The target is a STAS domain-containing protein from Flavobacterium.

Target sequence: MRTRVLTLKPLVMSLKITCNSEIYEINGNMGAQNINSVVNYFHSLINTHPKRIQILFEKDQEIDRICVRALYLLYKKAVSEHVVFQIFSKSKKIEKMFKDEKINHILRKVNL

Starting nanobody, numbered sequentially along its chain: QVQLQESGGGLVQAGGSLRLSCAVSGSKFIILGMDWYRQAPGKQRELVASLSSNGRTKYADSVKGRFTITRDNAKNTVYLQMNSLKPEDTAVYYCHAEVMVLSRGPSIGDYWGQGTQVTVSS

Co-folded model of the target and the binder:
Amino acid sequence: MRTRVLTLKPLVMSLKITCNSEIYEINGNMGAQNINSVVNYFHSLINTHPKRIQILFEKDQEIDRICVRALYLLYKKAVSEHVVFQIFSKSKKIEKMFKDEKINHILRKVNL
Amino acid sequence: QVQLQESGGGLVQAGGSLRLSCAVSGSKFIILGMDWYRQAPGKQRELVASLSSNGRTKYADSVKGRFTITRDNAKNTVYLQMNSLKPEDTAVYYCHAEVMVLSRGPSIGDYWGQGTQVTVSS
């Protein structure tokens, strides 16, 4: 495991990713306008073989169906690379979209 | 379904230049990375240039300073600008992409073009 790395990612379009204590907080809706940037960011990160990547979706965020599929593929890639990849959501809308795609098994409960 | 199509190969004199293009077509895909490989007669296919998902490039030592890989995201096209060509650059050049396909039954896969011949005469 890399020692803690704090990385700040500037706003890309309508979505902001910030890193705090190995948690990547997603602020903004994830959809067609930013899917390529988000996917390429995390795909590249997985290929550096960190021990763990944690993604947190904040309250009242939305995600479309295609983006849920992309996150699922990133999860599978991380597993194959022996990278722990955990997705947490404070957004009920996001939880519902994961459930609708039958991918909610990769969501972790947020401890608040 | 995702397909890759190379173009821009041909015959050129030593010292000349060519630009190869590789266009990715299909629906509901994200390109994760793109590479150029080449294969000379009787030799193994070798990596020439790579462009990773974060924009980082790598080049084979034999082409550094002469070849440049670039990408046009709007056209889903990668280019290989080949300058100062030498007879030893003669090969079939192949485009490769790692692509995330986001249709039902989503997957990540490796896709190859058919190749384009580059011949450099003395």

Every structure and binding outcome described here is a computational prediction rather than a measurement.

## Candidate 1: Ile30Val + Met100Ile + Ile108His

In the starting nanobody, our first incumbent, Ile30 of the CDR1 loop rests against the target's Ile35, Asn36 and Val39. In CDR3, Met100 nestles among target Val39, Ala70, Leu73 and Leu74, while Ile108 leans on Leu73.

The candidate ranks far lower, with no reliable binding position. Branching at 100 or a polar ring at 108 may spoil the hydrophobic fit, but the mutations cannot be judged separately.

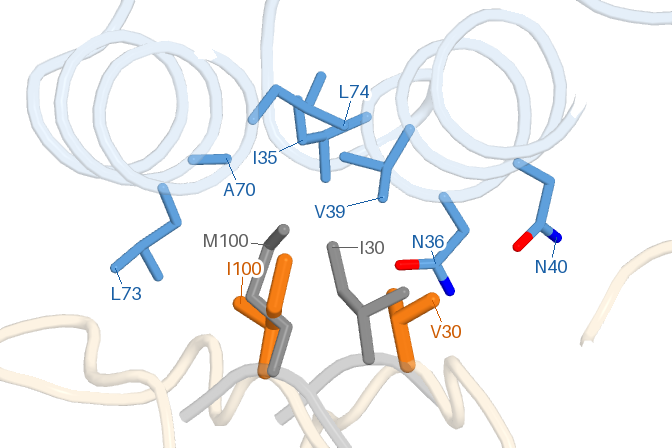
Ile30Val and Met100Ile near target Ile35, Val39, Ala70 and Leu73, with old side chains in gray, new ones in orange and target residues in blue. Throughout, dashed lines are the polar contacts of just the one model drawn; some don't hold up in repeat predictions, and the text doesn't count them.

## Candidate 2: Asn54His + Met100Leu + Leu102Asp

Met100 changes again, along with CDR2's Asn54, which hydrogen-bonds to target Ser44. CDR3's Leu102 lies against target Ile66, Arg69 and Ala70, its backbone hydrogen-bonded to Arg69.

This combination is predicted to weaken binding sharply, and its placement is uncertain. Aspartate might seem a natural partner for arginine, but here it could put a charge against nonpolar surface that leucine covers well.

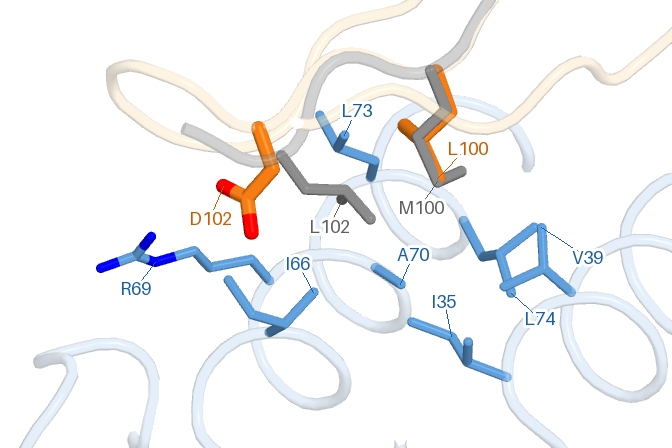
Met100Leu and Leu102Asp, overlaid on the incumbent's pose, near target Val39, Ile66, Arg69 and Leu73.

## Candidate 3: Ile30Tyr + Ile31Thr + Ser53Asn

Ile30 sits on the target's Ile35, Asn36 and Val39, and its neighbor Ile31 grazes Asn40. Ser53 in CDR2 contacts target Asn40 and hydrogen-bonds to His43.

The modelled interface deteriorates badly, leaving no contacts we can trust. Tyrosine and asparagine are both larger than the residues they replace, so crowding is one possible cause.

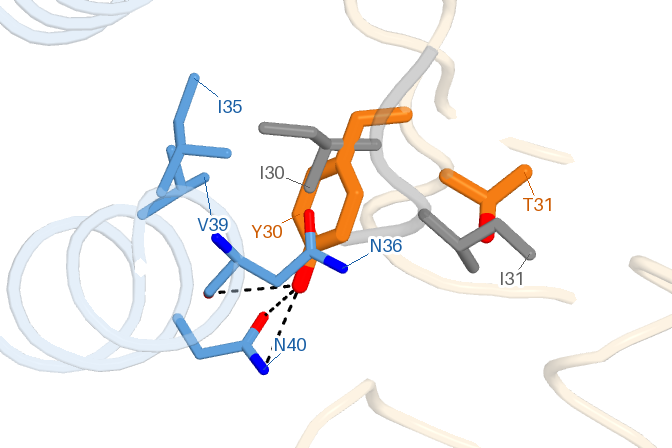
Ile30Tyr and Ile31Thr beside target Ile35, Asn36, Val39 and Asn40.

## Candidate 4: Lys28Asn + Pro106Ala + Ser107Thr

Lys28 in CDR1 holds its positive charge near the target's similarly charged Arg69. In CDR3, Pro106 contacts target Arg69 and Leu73, and Ser107 just brushes Leu73.

The ranking hardly moves, so the starting design stays. Asn28 has no lasting target contact, Ala106 keeps Leu73 but loses Arg69, and Thr107 remains peripheral. Relief of repulsion might offset lost packing, or each effect may simply be small.

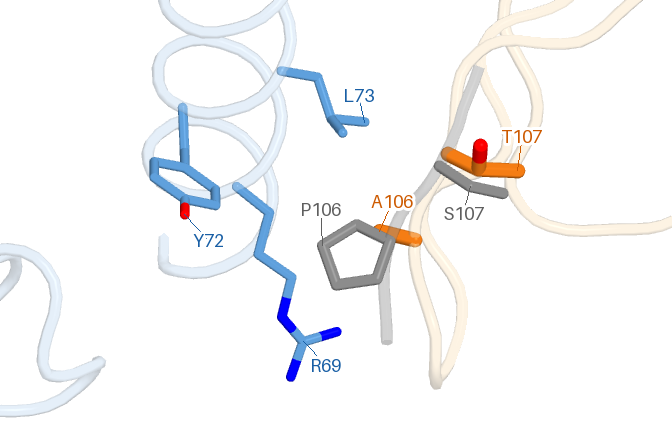
Pro106Ala and Ser107Thr with target Arg69, Tyr72 and Leu73.

## Candidate 5: Leu32Tyr + Pro106Gln

Leu32 in CDR1 lies against the target's His43, while Pro106 meets its Arg69 and Leu73.

Predicted binding is much weaker, and no convincing complex emerges. Tyrosine may be too bulky beside His43, and glutamine replaces a compact ring with a long polar chain. Either could be responsible.

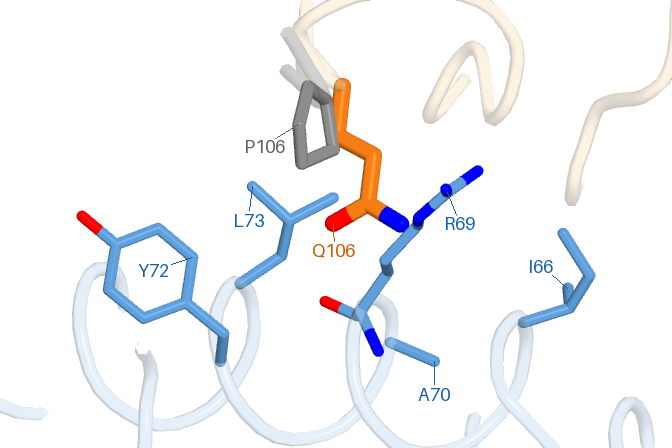
Pro106Gln, overlaid on the incumbent's pose, near target Arg69, Tyr72 and Leu73.

## Candidate 6: Ile30Val

This mutation trims one carbon from the CDR1 side chain facing target Ile35, Asn36 and Val39.

The candidate ranks higher and becomes the incumbent. Val30 keeps the same partners, so the contacts alone do not explain the gain, though a smaller branched side chain may fit more comfortably. The result also points to the mutations at 100 and 108 as the likelier trouble in candidate 1.

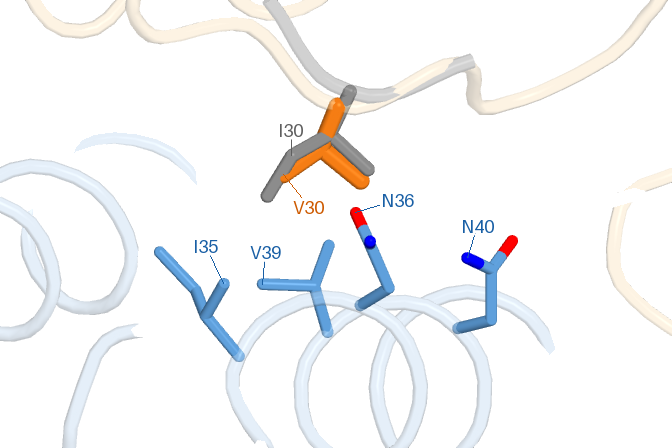
Ile30Val against target Ile35, Asn36, Val39 and Asn40.

## Candidate 7: Ser107Val

With Val30 carried forward, a hydrophobic residue replaces Ser107, which only skims the target's Leu73.

Predicted binding is essentially unchanged, and the incumbent holds. Val107 makes the same glancing contact. A greasier side chain probably offers little when so little of it meets the target.

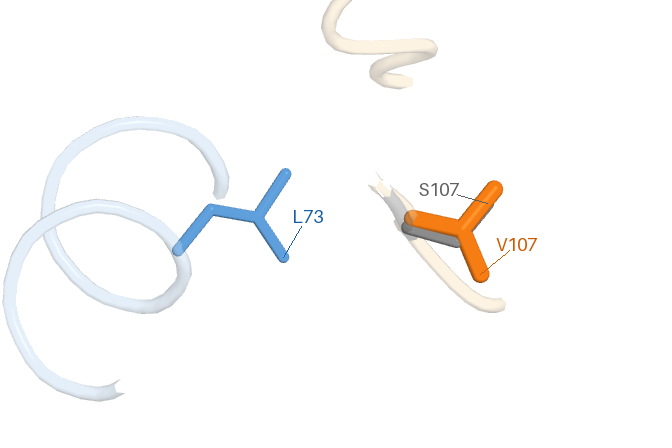
Ser107Val beside target Leu73.

## Candidate 8: Val101Ile + Ser107Val

Ser107Val returns with a small enlargement of Val101, another CDR3 residue at the fringe of target Leu73.

The pair ranks about level with the incumbent and is not kept. Ile101 and Val107 both remain marginal contacts, suggesting that neighbors such as Met100 and Ile108 do the real work of covering Leu73.

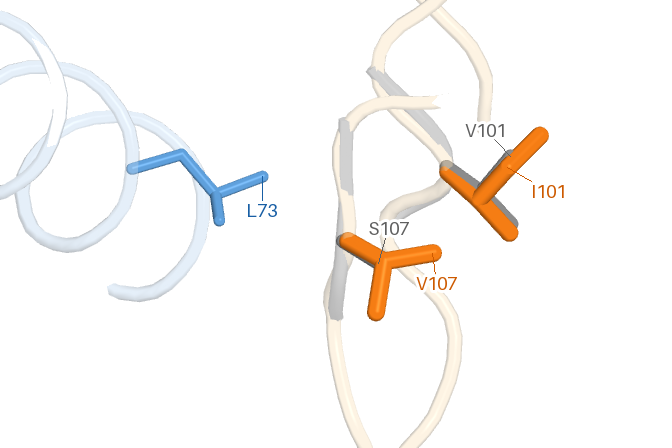
Val101Ile and Ser107Val near target Leu73.

## Candidate 9: Asn54Pro + Gly105Arg + Ser107Val

In the incumbent, Asn54 rests against target Ser44, CDR3's Gly105 has no consistent target partner, and Ser107 grazes Leu73.

The modelled interface improves, and all three mutations are carried forward. The new residues do little directly: Pro54 only brushes Ser44, Arg105 finds no stable partner, and Val107 stays peripheral. Elsewhere, binder Ser103 gains a backbone hydrogen bond to target Arg69 and Pro106 reaches target Tyr72, while Ser53 loses its hydrogen bond to His43.

Adding proline and removing glycine both restrict a backbone, so the loops may settle differently. Ser107Val was neutral alone, which suggests a role for the other mutations without telling them apart.

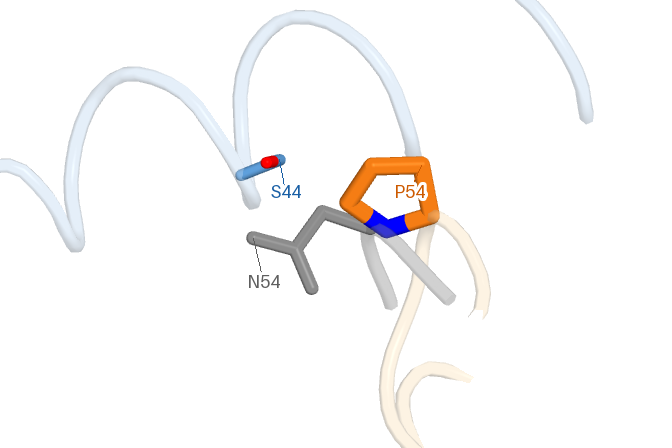
Asn54Pro next to target Ser44.

## Candidate 10: Leu102Asn + Ile108Val

Leu102 now covers target Arg69 and Ala70 and retains its backbone hydrogen bond to Arg69. Ile108 presses against target Leu73.

The ranking falls steeply, and the nanobody cannot be placed with confidence. Asparagine is close to leucine in size but polar, and valine is shorter than isoleucine, so lost hydrophobic contact is a plausible cause.

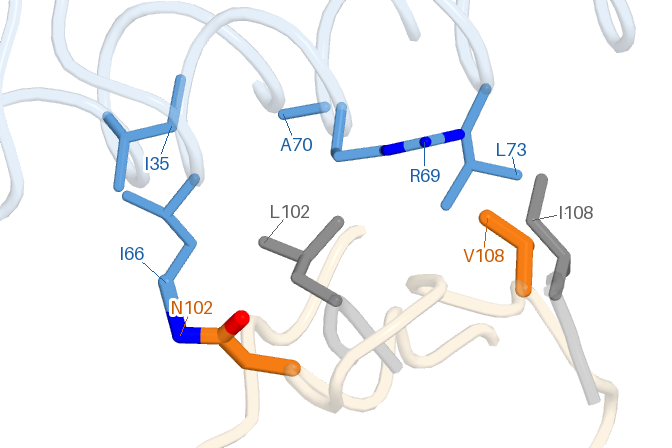
Leu102Asn and Ile108Val with target Ile66, Arg69, Ala70 and Leu73.

## Candidate 11: Met100Leu + Ile108Val

Both mutations preserve hydrophobic character. Met100 occupies the patch formed by target Val39, Ala70, Leu73 and Leu74, with Ile108 also touching Leu73.

Together they are predicted to weaken binding greatly, and no dependable arrangement results. Shape and reach seem to matter as well as greasiness: leucine may not follow methionine's flexible, unbranched path, or valine may fall short of Leu73.

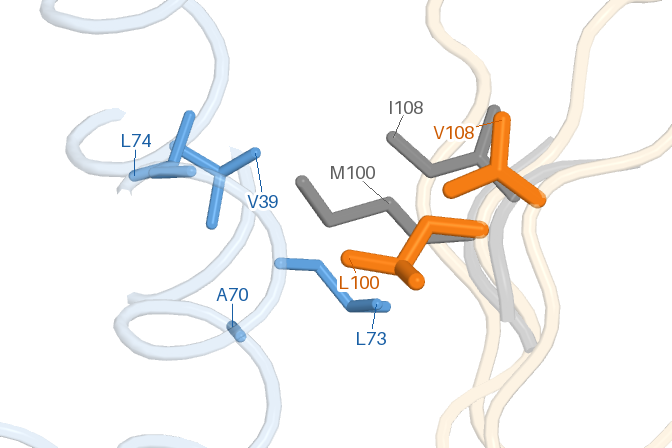
Met100Leu and Ile108Val, overlaid on the incumbent's pose, near target Val39, Ala70, Leu73 and Leu74.

## Candidate 12: Pro106Ile

The only residue to change is Pro106, whose ring lies against the target's Arg69, Tyr72 and Leu73.

This candidate ranks far lower, with its binding geometry unresolved. Alanine was tolerated here in candidate 4, albeit in an earlier design, so isoleucine's branched bulk may be more of a problem than the loss of the ring. That reading also fits the glutamine in candidate 5.

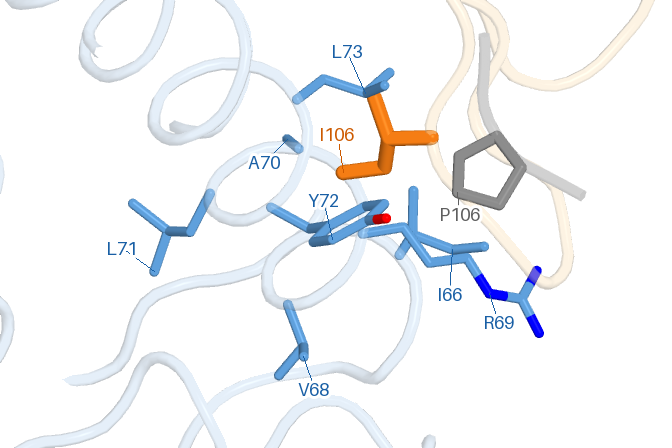
Pro106Ile, overlaid on the incumbent's pose, among target residues including Arg69, Tyr72 and Leu73.

## Candidate 13: Ser53Asn + Met100Phe + Arg104Asp

Ser53 contacts target Asn40, Met100 fills the patch around Val39 and Leu73, and CDR3's Arg104 lightly touches target Arg69.

The modelled interface deteriorates severely. Without a credible complex, there is no sign that Asp104 pairs with Arg69. A rigid phenyl ring may not fit where methionine does, although Ser53Asn, also present in candidate 3, is another suspect.

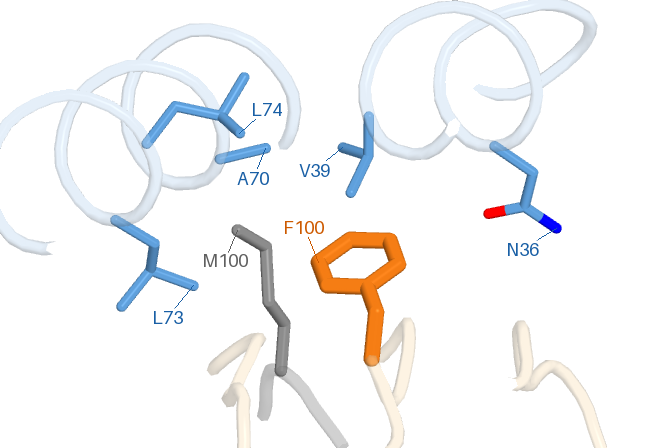
Met100Phe with target Asn36, Val39, Ala70, Leu73 and Leu74.

## Candidate 14: Val30Ile + Leu32Pro

Val30, on target Ile35, Asn36 and Val39, reverts to isoleucine, while proline replaces Leu32 beside target His43.

Binding is predicted to be far weaker, and the model offers no firm placement. The starting design accommodated Ile30, so suspicion falls mainly on Pro32, which could both distort CDR1 and give up leucine's contact with the histidine ring.

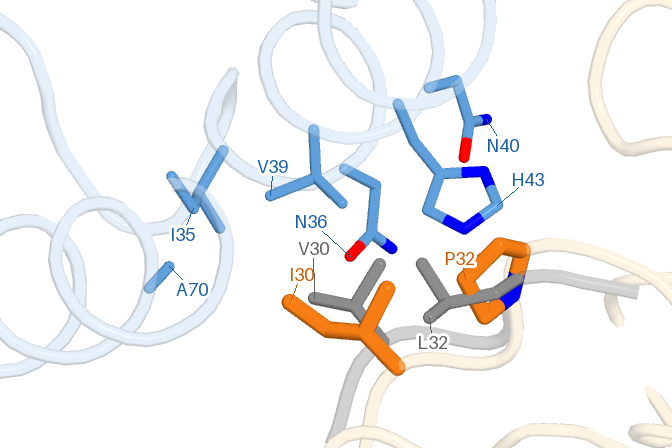
Val30Ile and Leu32Pro near target Ile35, Asn36, Val39 and His43.

## Candidate 15: Ser103Asn

Ser103 in CDR3 hydrogen-bonds through its backbone to the target's Arg69.

Swapping it leaves the ranking about where it was, and the incumbent stays. Asn103 keeps the bond, as one might expect of a main-chain interaction. Binder Ile31 also gains a backbone hydrogen bond to target Asn40, with no evident benefit.

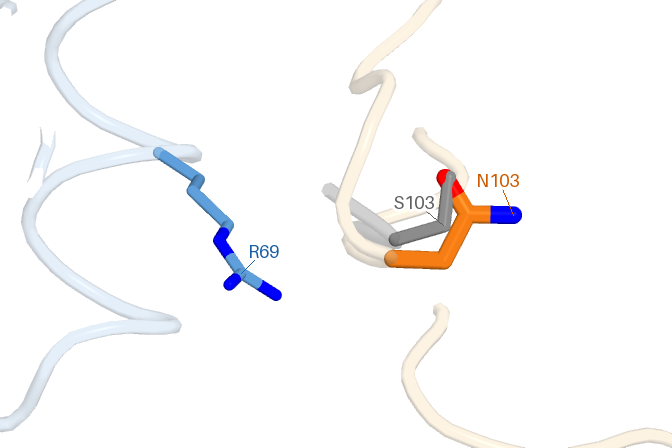
Ser103Asn beside target Arg69.

## Candidate 16: Lys28Ile

In the incumbent, Lys28 lies along the target's Ile66. Isoleucine removes its charge and offers a wholly nonpolar side chain.

The candidate ranks about the same and is not adopted. Ile28 still contacts Ile66, and the backbone bond from binder Ile31 to target Asn40 appears again. Lysine's hydrocarbon stem may already supply similar packing.

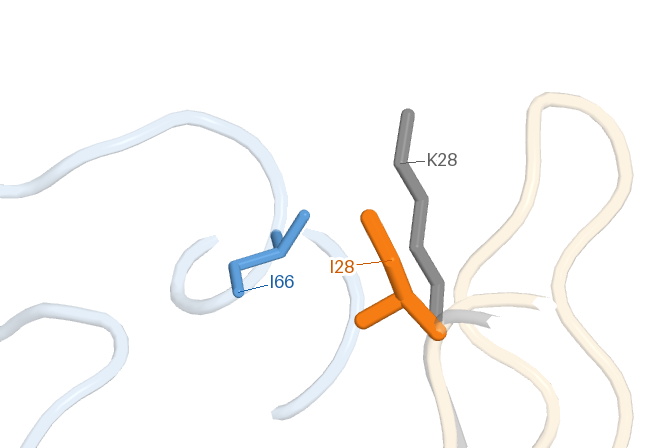
Lys28Ile against target Ile66.

## Candidate 17: Lys28Ile + Gly55Asp

The same swap beside target Ile66 is now paired with a mutation at Gly55, a CDR2 residue with no persistent target contact.

The pair is predicted to strengthen binding, and this candidate becomes the incumbent. Ile28 touches Ile66 as before, and Asp55 has no regular target partner. Comparison with candidate 16 points to Gly55Asp, at least alongside Ile28. The contacts do not explain why, though altered loop flexibility or overall charge could contribute.

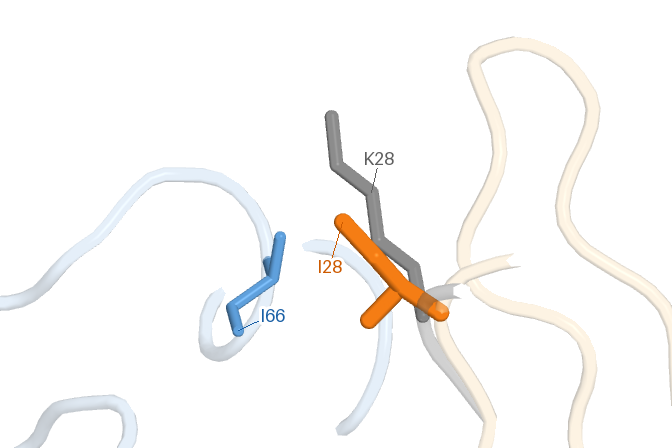
Lys28Ile shown with target Ile66.

## Candidate 18: Ile31Leu + Leu32Asn + Ser103Leu

Ile31 skims target Asn40, Leu32 rests on His43, and the backbone of Ser103 bonds to Arg69.

The candidate ranks far below the incumbent and has no well-defined position on the target. Losing the hydrophobic side chain at 32 is a plausible cause, consistent with candidates 5 and 14, but either new leucine could also interfere.

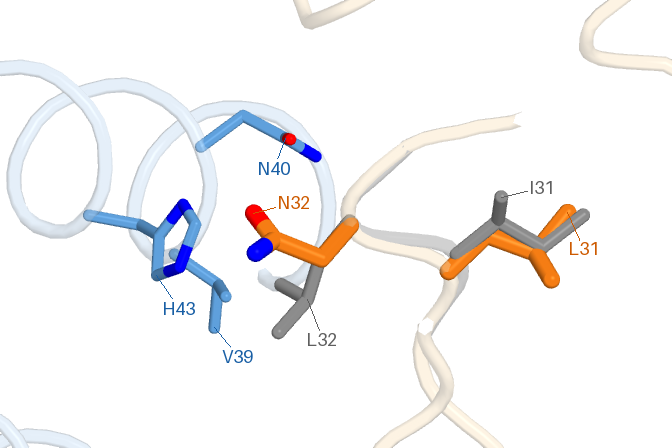
Leu32Asn and Ile31Leu, overlaid on the incumbent's pose, near target Val39, Asn40 and His43.

## What the predictions favor

The best design overall is candidate 17, which carries Lys28Ile + Ile30Val + Asn54Pro + Gly55Asp + Gly105Arg + Ser107Val. It ranks far higher than the starting nanobody, and its interface is confidently predicted.

Final sequence: QVQLQESGGGLVQAGGSLRLSCAVSGSIFVILGMDWYRQAPGKQRELVASLSSPDRTKYADSVKGRFTITRDNAKNTVYLQMNSLKPEDTAVYYCHAEVMVLSRRPVIGDYWGQGTQVTVSS

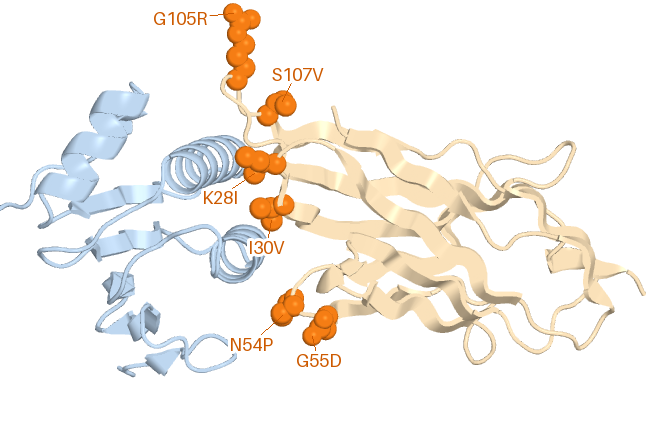
The whole final complex, with the target in pale blue, the binder in pale orange and side chains that differ from the start as orange spheres.

The predictions favor closely fitted hydrophobic side chains against this target's helices. In CDR3, that means flexible Met100 on target Val39, Ala70, Leu73 and Leu74, nonpolar Leu102 on Arg69 and Ala70, compact Pro106 against Arg69, Tyr72 and Leu73, and Ile108 reaching Leu73. In CDR1, they favor small, branched Val30 on target Ile35, Asn36 and Val39, and Leu32 on His43. Either lysine or isoleucine at 28 can cover target Ile66.

The hydrogen bonds come from the binder's small Ser53, to target Asn40, and from its backbone at 102 and 103, to target Arg69. Fringe positions 101 and 107 accept modest changes, and loop positions with little direct contact, such as 54, 55 and 105, appear worth exploring.

The clearest thing to avoid is a bulky residue at 106. The predictions also argue against replacing Leu32 or Met100, making 102 polar, shortening 108 or making it polar, and enlarging 30 or 53, although most of these warnings rest on mutations tested only in combination.